Minibinder variants against a Hoeflea toxin

The target is a toxin from Hoeflea, or possibly one domain of it.

Target sequence: MIRPVYTRLALRDLGNIHAWSVEHFGADQADLYLRQIGATLERAAGAPGFLRDASSVRPGLMKVLAGSHVAYVLSEPGSFRVIRILHGRMDPARWV

Starting binder sequence: SARALYIRLAETSIRVLKANPGTTAREARELKERFLREYGEENRPVIDRAHHLLLILIHLVVGSVFDDD

Backbone model:
């Protein structure tokens, strides 16, 4: 069973998402949303068929839709690394 | 401001977690108590918010090794 490994920048992305969500939807919804992002990434780590190609952004990069955000990941045998978690409206070429 | 303090507390919490990936709920409570001593009880709502974020991050990182990009 592969668990996602989060980069420092991905953890920072989650912190920023939480802060924004608390301001707009309240603390309970923000907590739930972060837990849902985590659950989605755990599922994607166990089911590579859910990954979409994002190699145009960075060689070998894949992406996972998680709510209103897109997680950019490197998925290899035995390894699932979450590089960034960006809002779906953001240009990944600029931020990844 | 409350937002600026929250972001500072969140950044500090992430640095603690990165430095000690085995960070536990007890250690998170200790960090919360340190924040209360440093920033005062009037900031408890924002400190509680940062504490909840850290608990979520600990859950996500358990058994993980994370890397800087």
């Amino acid at each position: 069973m592969i668990r996602p490994v989060y980069t420092r920048l991905a953890l920072r992305d989650l912190g920023n998402i939480h802060a924004w969500s608390v301001e707009h939807f309240g603390a309970d919804q923000a907590d739930l949303y972060l837990r849902q992002i985590g659950a989605t990434l755990e599922r994607a780590a166990g089911a590579p068929g859910f990954l979409r190609d994002a190699s145009s952004v960075r060689p070998g990069l894949m992406k996972v839709l998680a709510g209103s955000h897109v997680a950019y990941v490197l998925s290899e045998p035995g390894s699932f690394r979450v590089i960034r978690i960006l809002h779906g409206r953001m240009d990944p070429a600029r931020w990844v | 401001s409350a937002r600026a303090l929250y972001i500072r507390l969140a950044e500090t919490s992430i640095r603690v977690l990165k430095a000690n990936p085995g960070t536990t709920a007890r250690e998170a409570r200790e960090l919360k108590e340190r924040f209360l001593r440093e920033y005062g009880e009037e900031n408890r709502p924002v400190i509680d918010r940062a504490h909840h974020l850290l608990l979520i991050l600990i859950h996500l990182v358990v058994g993980s090794v994370f890397d800087d990009d």

All structures here, and all verdicts on whether a substitution strengthens, weakens or maintains binding, come from computation rather than measurement.

Design 1. I14L with R49F is predicted to destabilize the complex relative to the starting binder, which remains the working design. Originally, binder I14 in helix 1 rests against target L11, and binder R49 in helix 3 against target V22. The variant cannot be placed reliably on the target, so its contacts are unknown and neither substitution can be singled out.

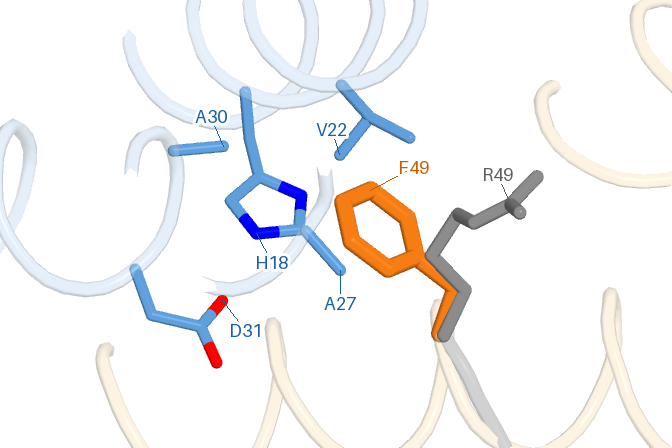
R49F laid onto the earlier pose near target H18, V22 and A27, with the old side chain gray, the new one orange and target residues blue. Each close-up shows one of several predicted models, with close polar atoms joined by dashes; the text counts only contacts that most of the models share.

Design 2. L60E is also predicted to destabilize the complex. Binder L60, in helix 3, sits against target Y6 and G38. No dependable pose emerges for the glutamate variant, but burying a charge in this nonpolar spot is a likely cost. Leucine stays.

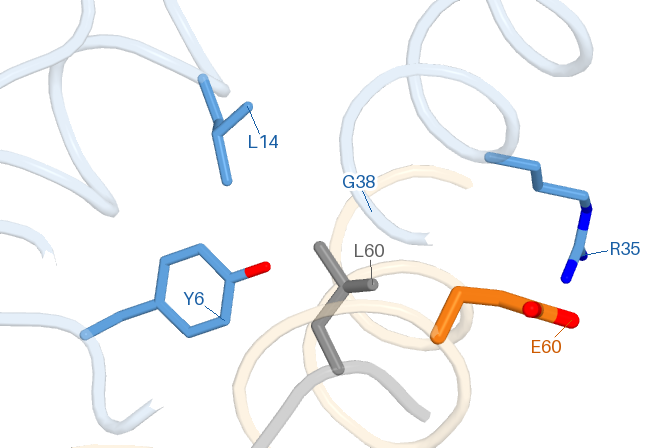
L60E laid onto the earlier pose, with target Y6, L14, R35 and G38.

Design 3. L60M leaves predicted stability about the same. Methionine keeps the contacts with target Y6 and G38 and also reaches target L14. A flexible hydrophobic chain seems an adequate stand-in, but the added contact brings no clear benefit, and the working design keeps L60.

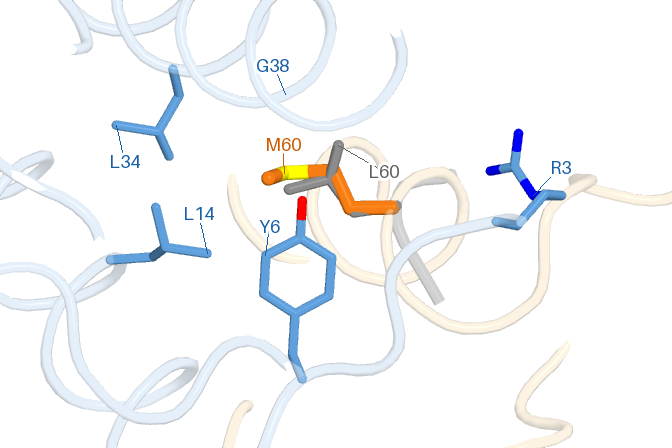
L60M among target R3, Y6, L14, L34 and G38.

Design 4. Together, Y6F and L17W in helix 1 are predicted to destabilize the complex and are not kept. Binder Y6 hydrogen-bonds to target H18 and lies against target A19, while binder L17 only grazes target L11. Phenylalanine lacks the hydroxyl for that bond and tryptophan adds bulk. Either could matter, and the variant's placement is too uncertain to tell.

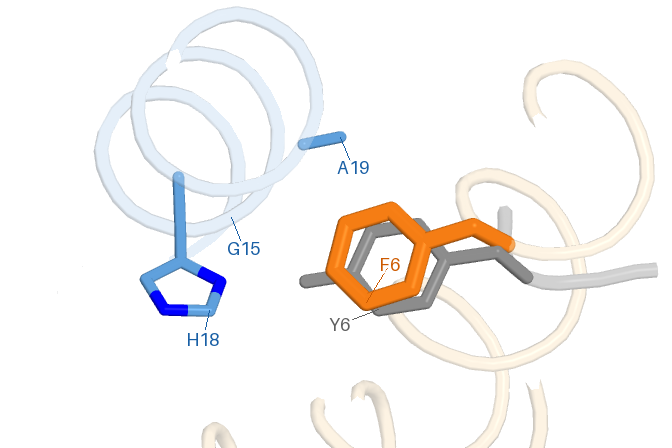
Y6F beside target G15, H18 and A19.

Design 5. Pairing Y6V with I56F is predicted to destabilize the complex, so the working design stands. Valine cannot reproduce the hydrogen bond from binder Y6 to target H18. Binder I56, in helix 3, fits against target D31, L34 and R35, where a rigid ring may be awkward. Without a trustworthy pose, both explanations remain tentative.

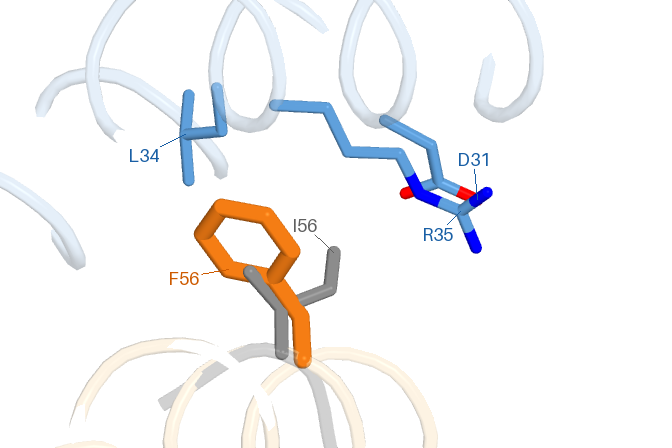
I56F next to target D31, L34 and R35.

Design 6. With R3K, the predicted stability of the complex is essentially unchanged. Binder R3 in helix 1 forms a salt bridge with target E23, whereas lysine makes no lasting target contact. That bridge therefore appears to contribute little. Arginine is retained.

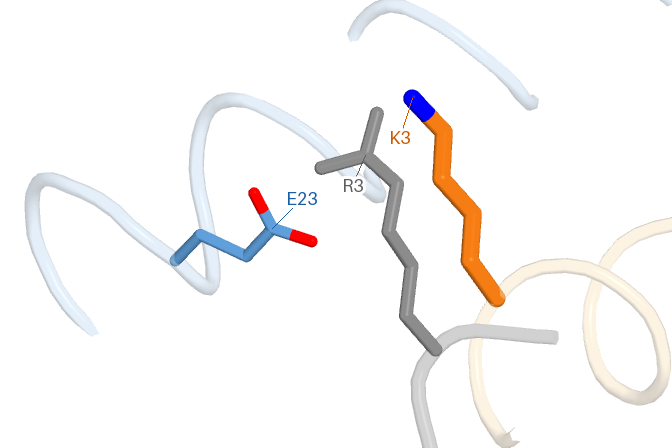
R3K with target E23.

Design 7. R15D is predicted to stabilize the complex greatly. Binder R15 in helix 1 holds a positive charge close to target R8, and aspartate replaces that pairing with a salt bridge. Binder I14 also gains contact with target R12. Turning repulsion into attraction at this basic patch probably explains the size of the gain. This variant becomes the working design.

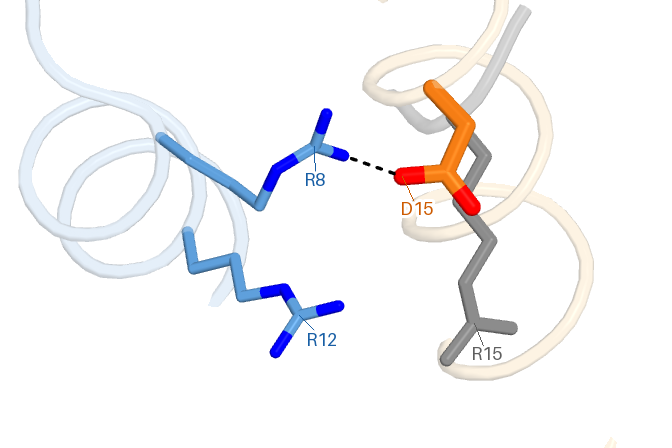
R15D with target R8 and R12.

Design 8. H52Y, in helix 3, is predicted to destabilize the complex. Histidine and tyrosine both make only marginal contact with target D31, so the contacts do not explain the loss. The substitution is dropped.

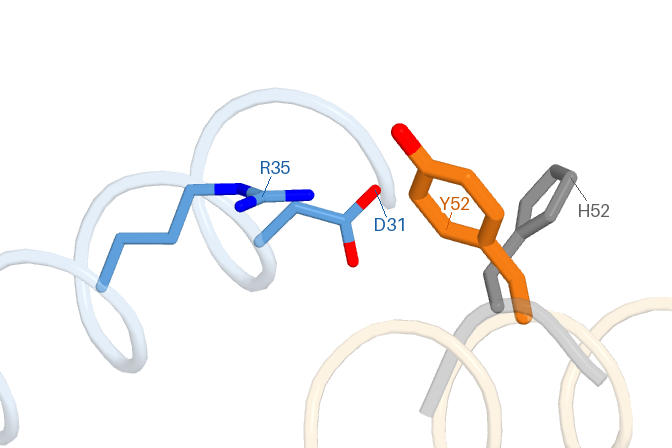
H52Y near target D31 and R35.

Design 9. Combining R3L and L60A is predicted to destabilize the complex severely, and neither is carried forward. Leucine cannot form the salt bridge to target E23, and alanine removes most of the side chain that meets target Y6 and G38. Since design 6 loses the bridge at little cost, L60A is the likelier cause, though it is not tested alone and the variant has no reliable pose.

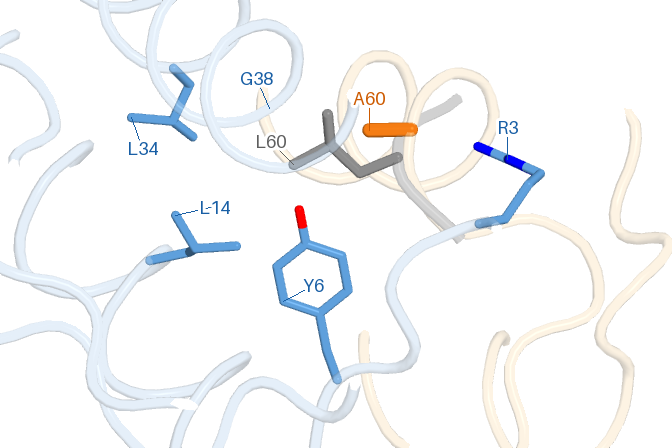
L60A amid target R3, Y6, L14, L34 and G38.

Design 10. I56D is predicted to destabilize the complex sharply. The model no longer settles on a binding arrangement. Aspartate presumably gives up the packing of isoleucine against target D31, L34 and R35 while bringing a negative charge near that same D31. The binder keeps I56.

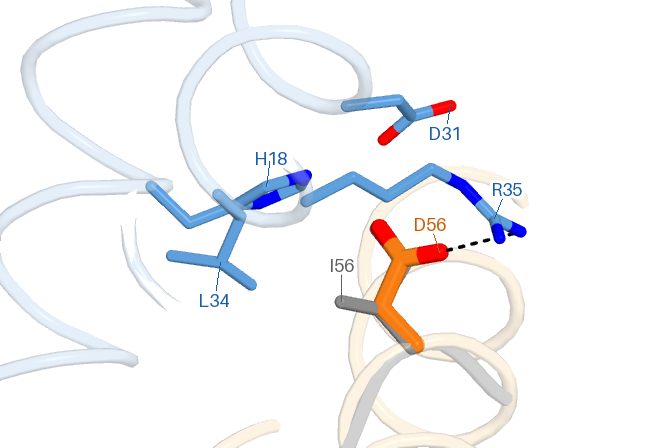
I56D with target H18, D31, L34 and R35.

Design 11. For R49P plus L60F, the prediction is a strongly destabilized complex, and both are set aside. Proline may distort helix 3 where binder R49 meets target V22, and phenylalanine may crowd the space binder L60 occupies by target Y6 and G38. No credible pose is available to check either idea.

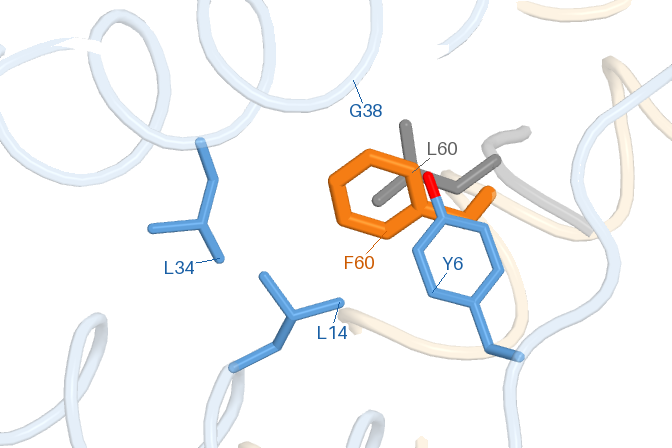
L60F beside target Y6, L14, L34 and G38.

Design 12. E11K and E33R are jointly predicted to destabilize the complex and are not adopted. In the working design, binder E11 in helix 1 only brushes target R12. Lysine lies against that arginine, bringing two positive charges together. Binder position 33, in helix 2, has no persistent target contact with either side chain, so repulsion at position 11 is the more plausible cause, though unproven.

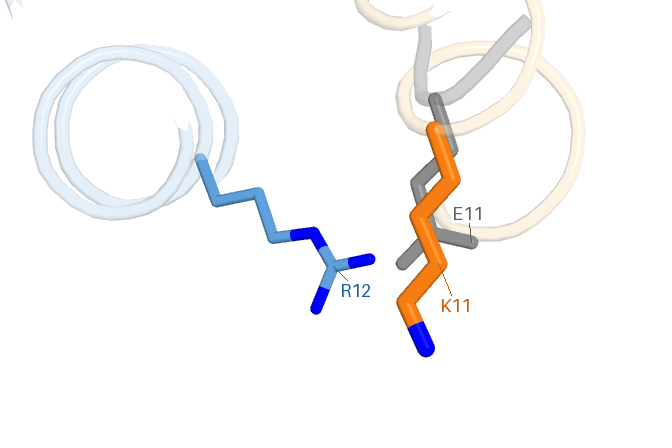
E11K with target R12.

Design 13. G63V, in the loop after helix 3, is predicted to destabilize the complex heavily. Glycine lightly touches target R3, and valine just as lightly touches target V5. Elsewhere, binder H59 gains a backbone hydrogen bond to target R3, but binder K18 loses its hydrogen bond to the target Y6 backbone and its contact with target L11. Glycine may permit a loop shape that valine cannot adopt, and it stays.

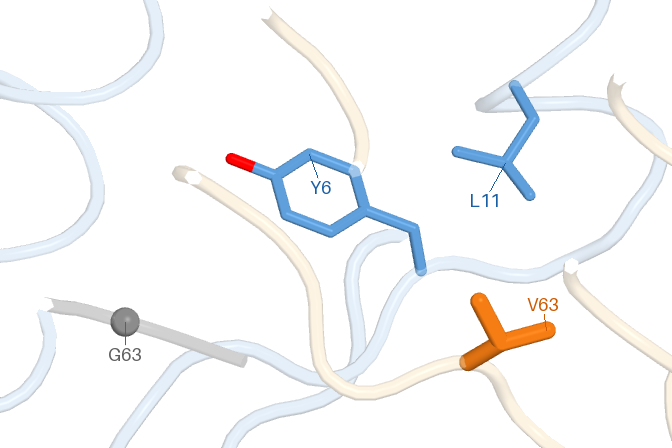
G63V near target Y6 and L11, with the old binder laid onto the new pose.

Design 14. H52R with F66A is predicted to stabilize the complex, and both enter the working design. Where histidine hardly reaches target D31, arginine forms salt bridges with target D28 and D31 and leans on target A27. Binder R3 also gains packing against target E23. Binder loop residue 66 has no steady contact before or after, so the new bridges probably account for the gain, although the two substitutions are not separated.

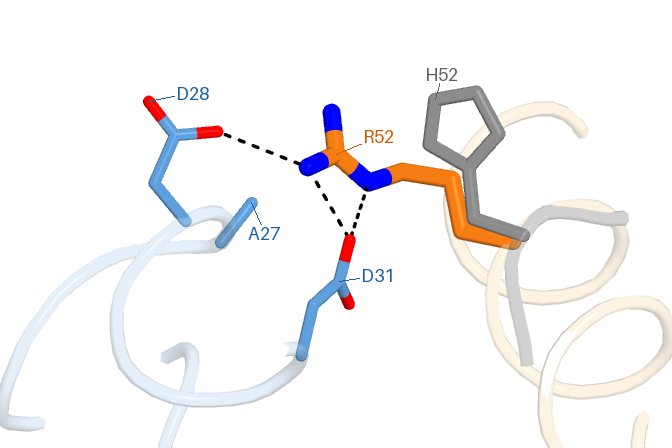
H52R with target A27, D28 and D31.

Design 15. K18A and V62G together are predicted to stabilize the complex by a wide margin, and both are carried forward. Alanine at binder position 18 still contacts target R8 but gives up lysine's contacts with target L11 and the target Y6 backbone. Binder loop residue 62 only skims target R3 in either form. The gains lie elsewhere: binder D15 adds a salt bridge to target R12, and binder V61 and S64 settle against target L11 and V5, respectively. Less bulk and positive charge near target R8, a more flexible loop, or both may let the binder seat better.

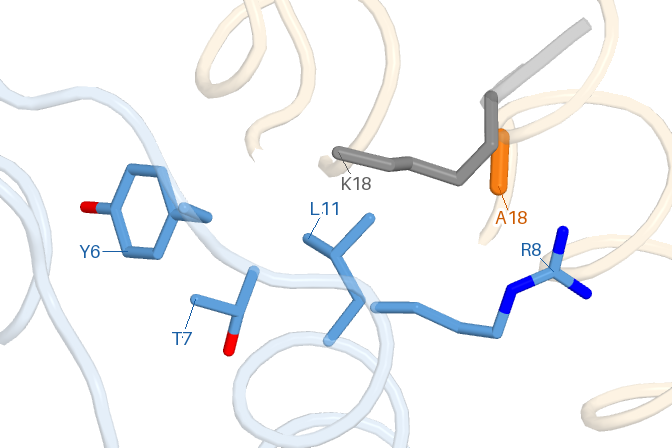
K18A among target Y6, T7, R8 and L11.

Design 16. D69Q has no appreciable effect on predicted stability. The binder's last residue trades a salt bridge with target R58 for a backbone hydrogen bond to it, and binder A66 picks up contact with target R81. These changes may offset each other, or may simply matter little. D69 stays.

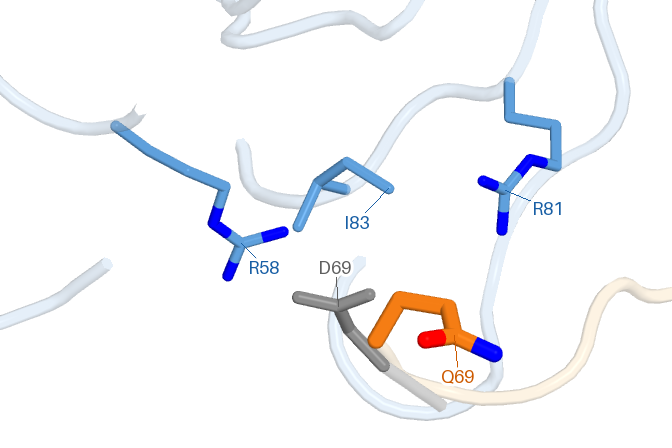
D69Q near target R58, R81 and I83.

The best overall is design 15, which carries R15D, K18A, H52R, V62G and F66A. Its interface is modelled with confidence, and its complex is predicted to be far more stable than the starting one.

Final sequence: SARALYIRLAETSIDVLAANPGTTAREARELKERFLREYGEENRPVIDRAHRLLLILIHLVGGSVADDD

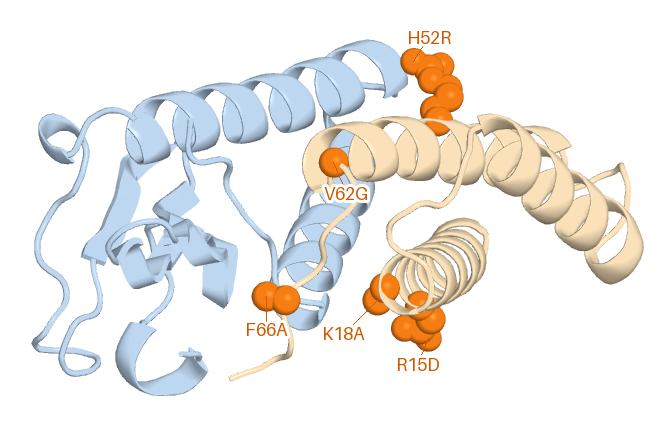
The whole final complex, with the target pale blue, the binder pale orange and the side chains that differ from the start as orange spheres.

The predictions favor a binder that complements two charged patches on the target: aspartate at binder position 15 facing target R8 and R12, and, on the evidence of a paired change, arginine at position 52 facing target D28 and D31. They also favor an aliphatic center, with binder I56 against target L34 and its neighbors, and leucine or methionine at position 60 against target Y6. In the final model, binder I14 and V61 cover target L11, binder L57 meets target L14, and binder Y6 and L53 engage target H18, though none of these is tested alone. Small residues are favored at binder positions 18 and 62 as a pair, as is glycine at 63, in a tail that runs along target V5 to L9. The predictions argue against positive charge near target R8 and R12, acidic side chains at binder positions 56 and 60, tyrosine at 52 and valine at 63.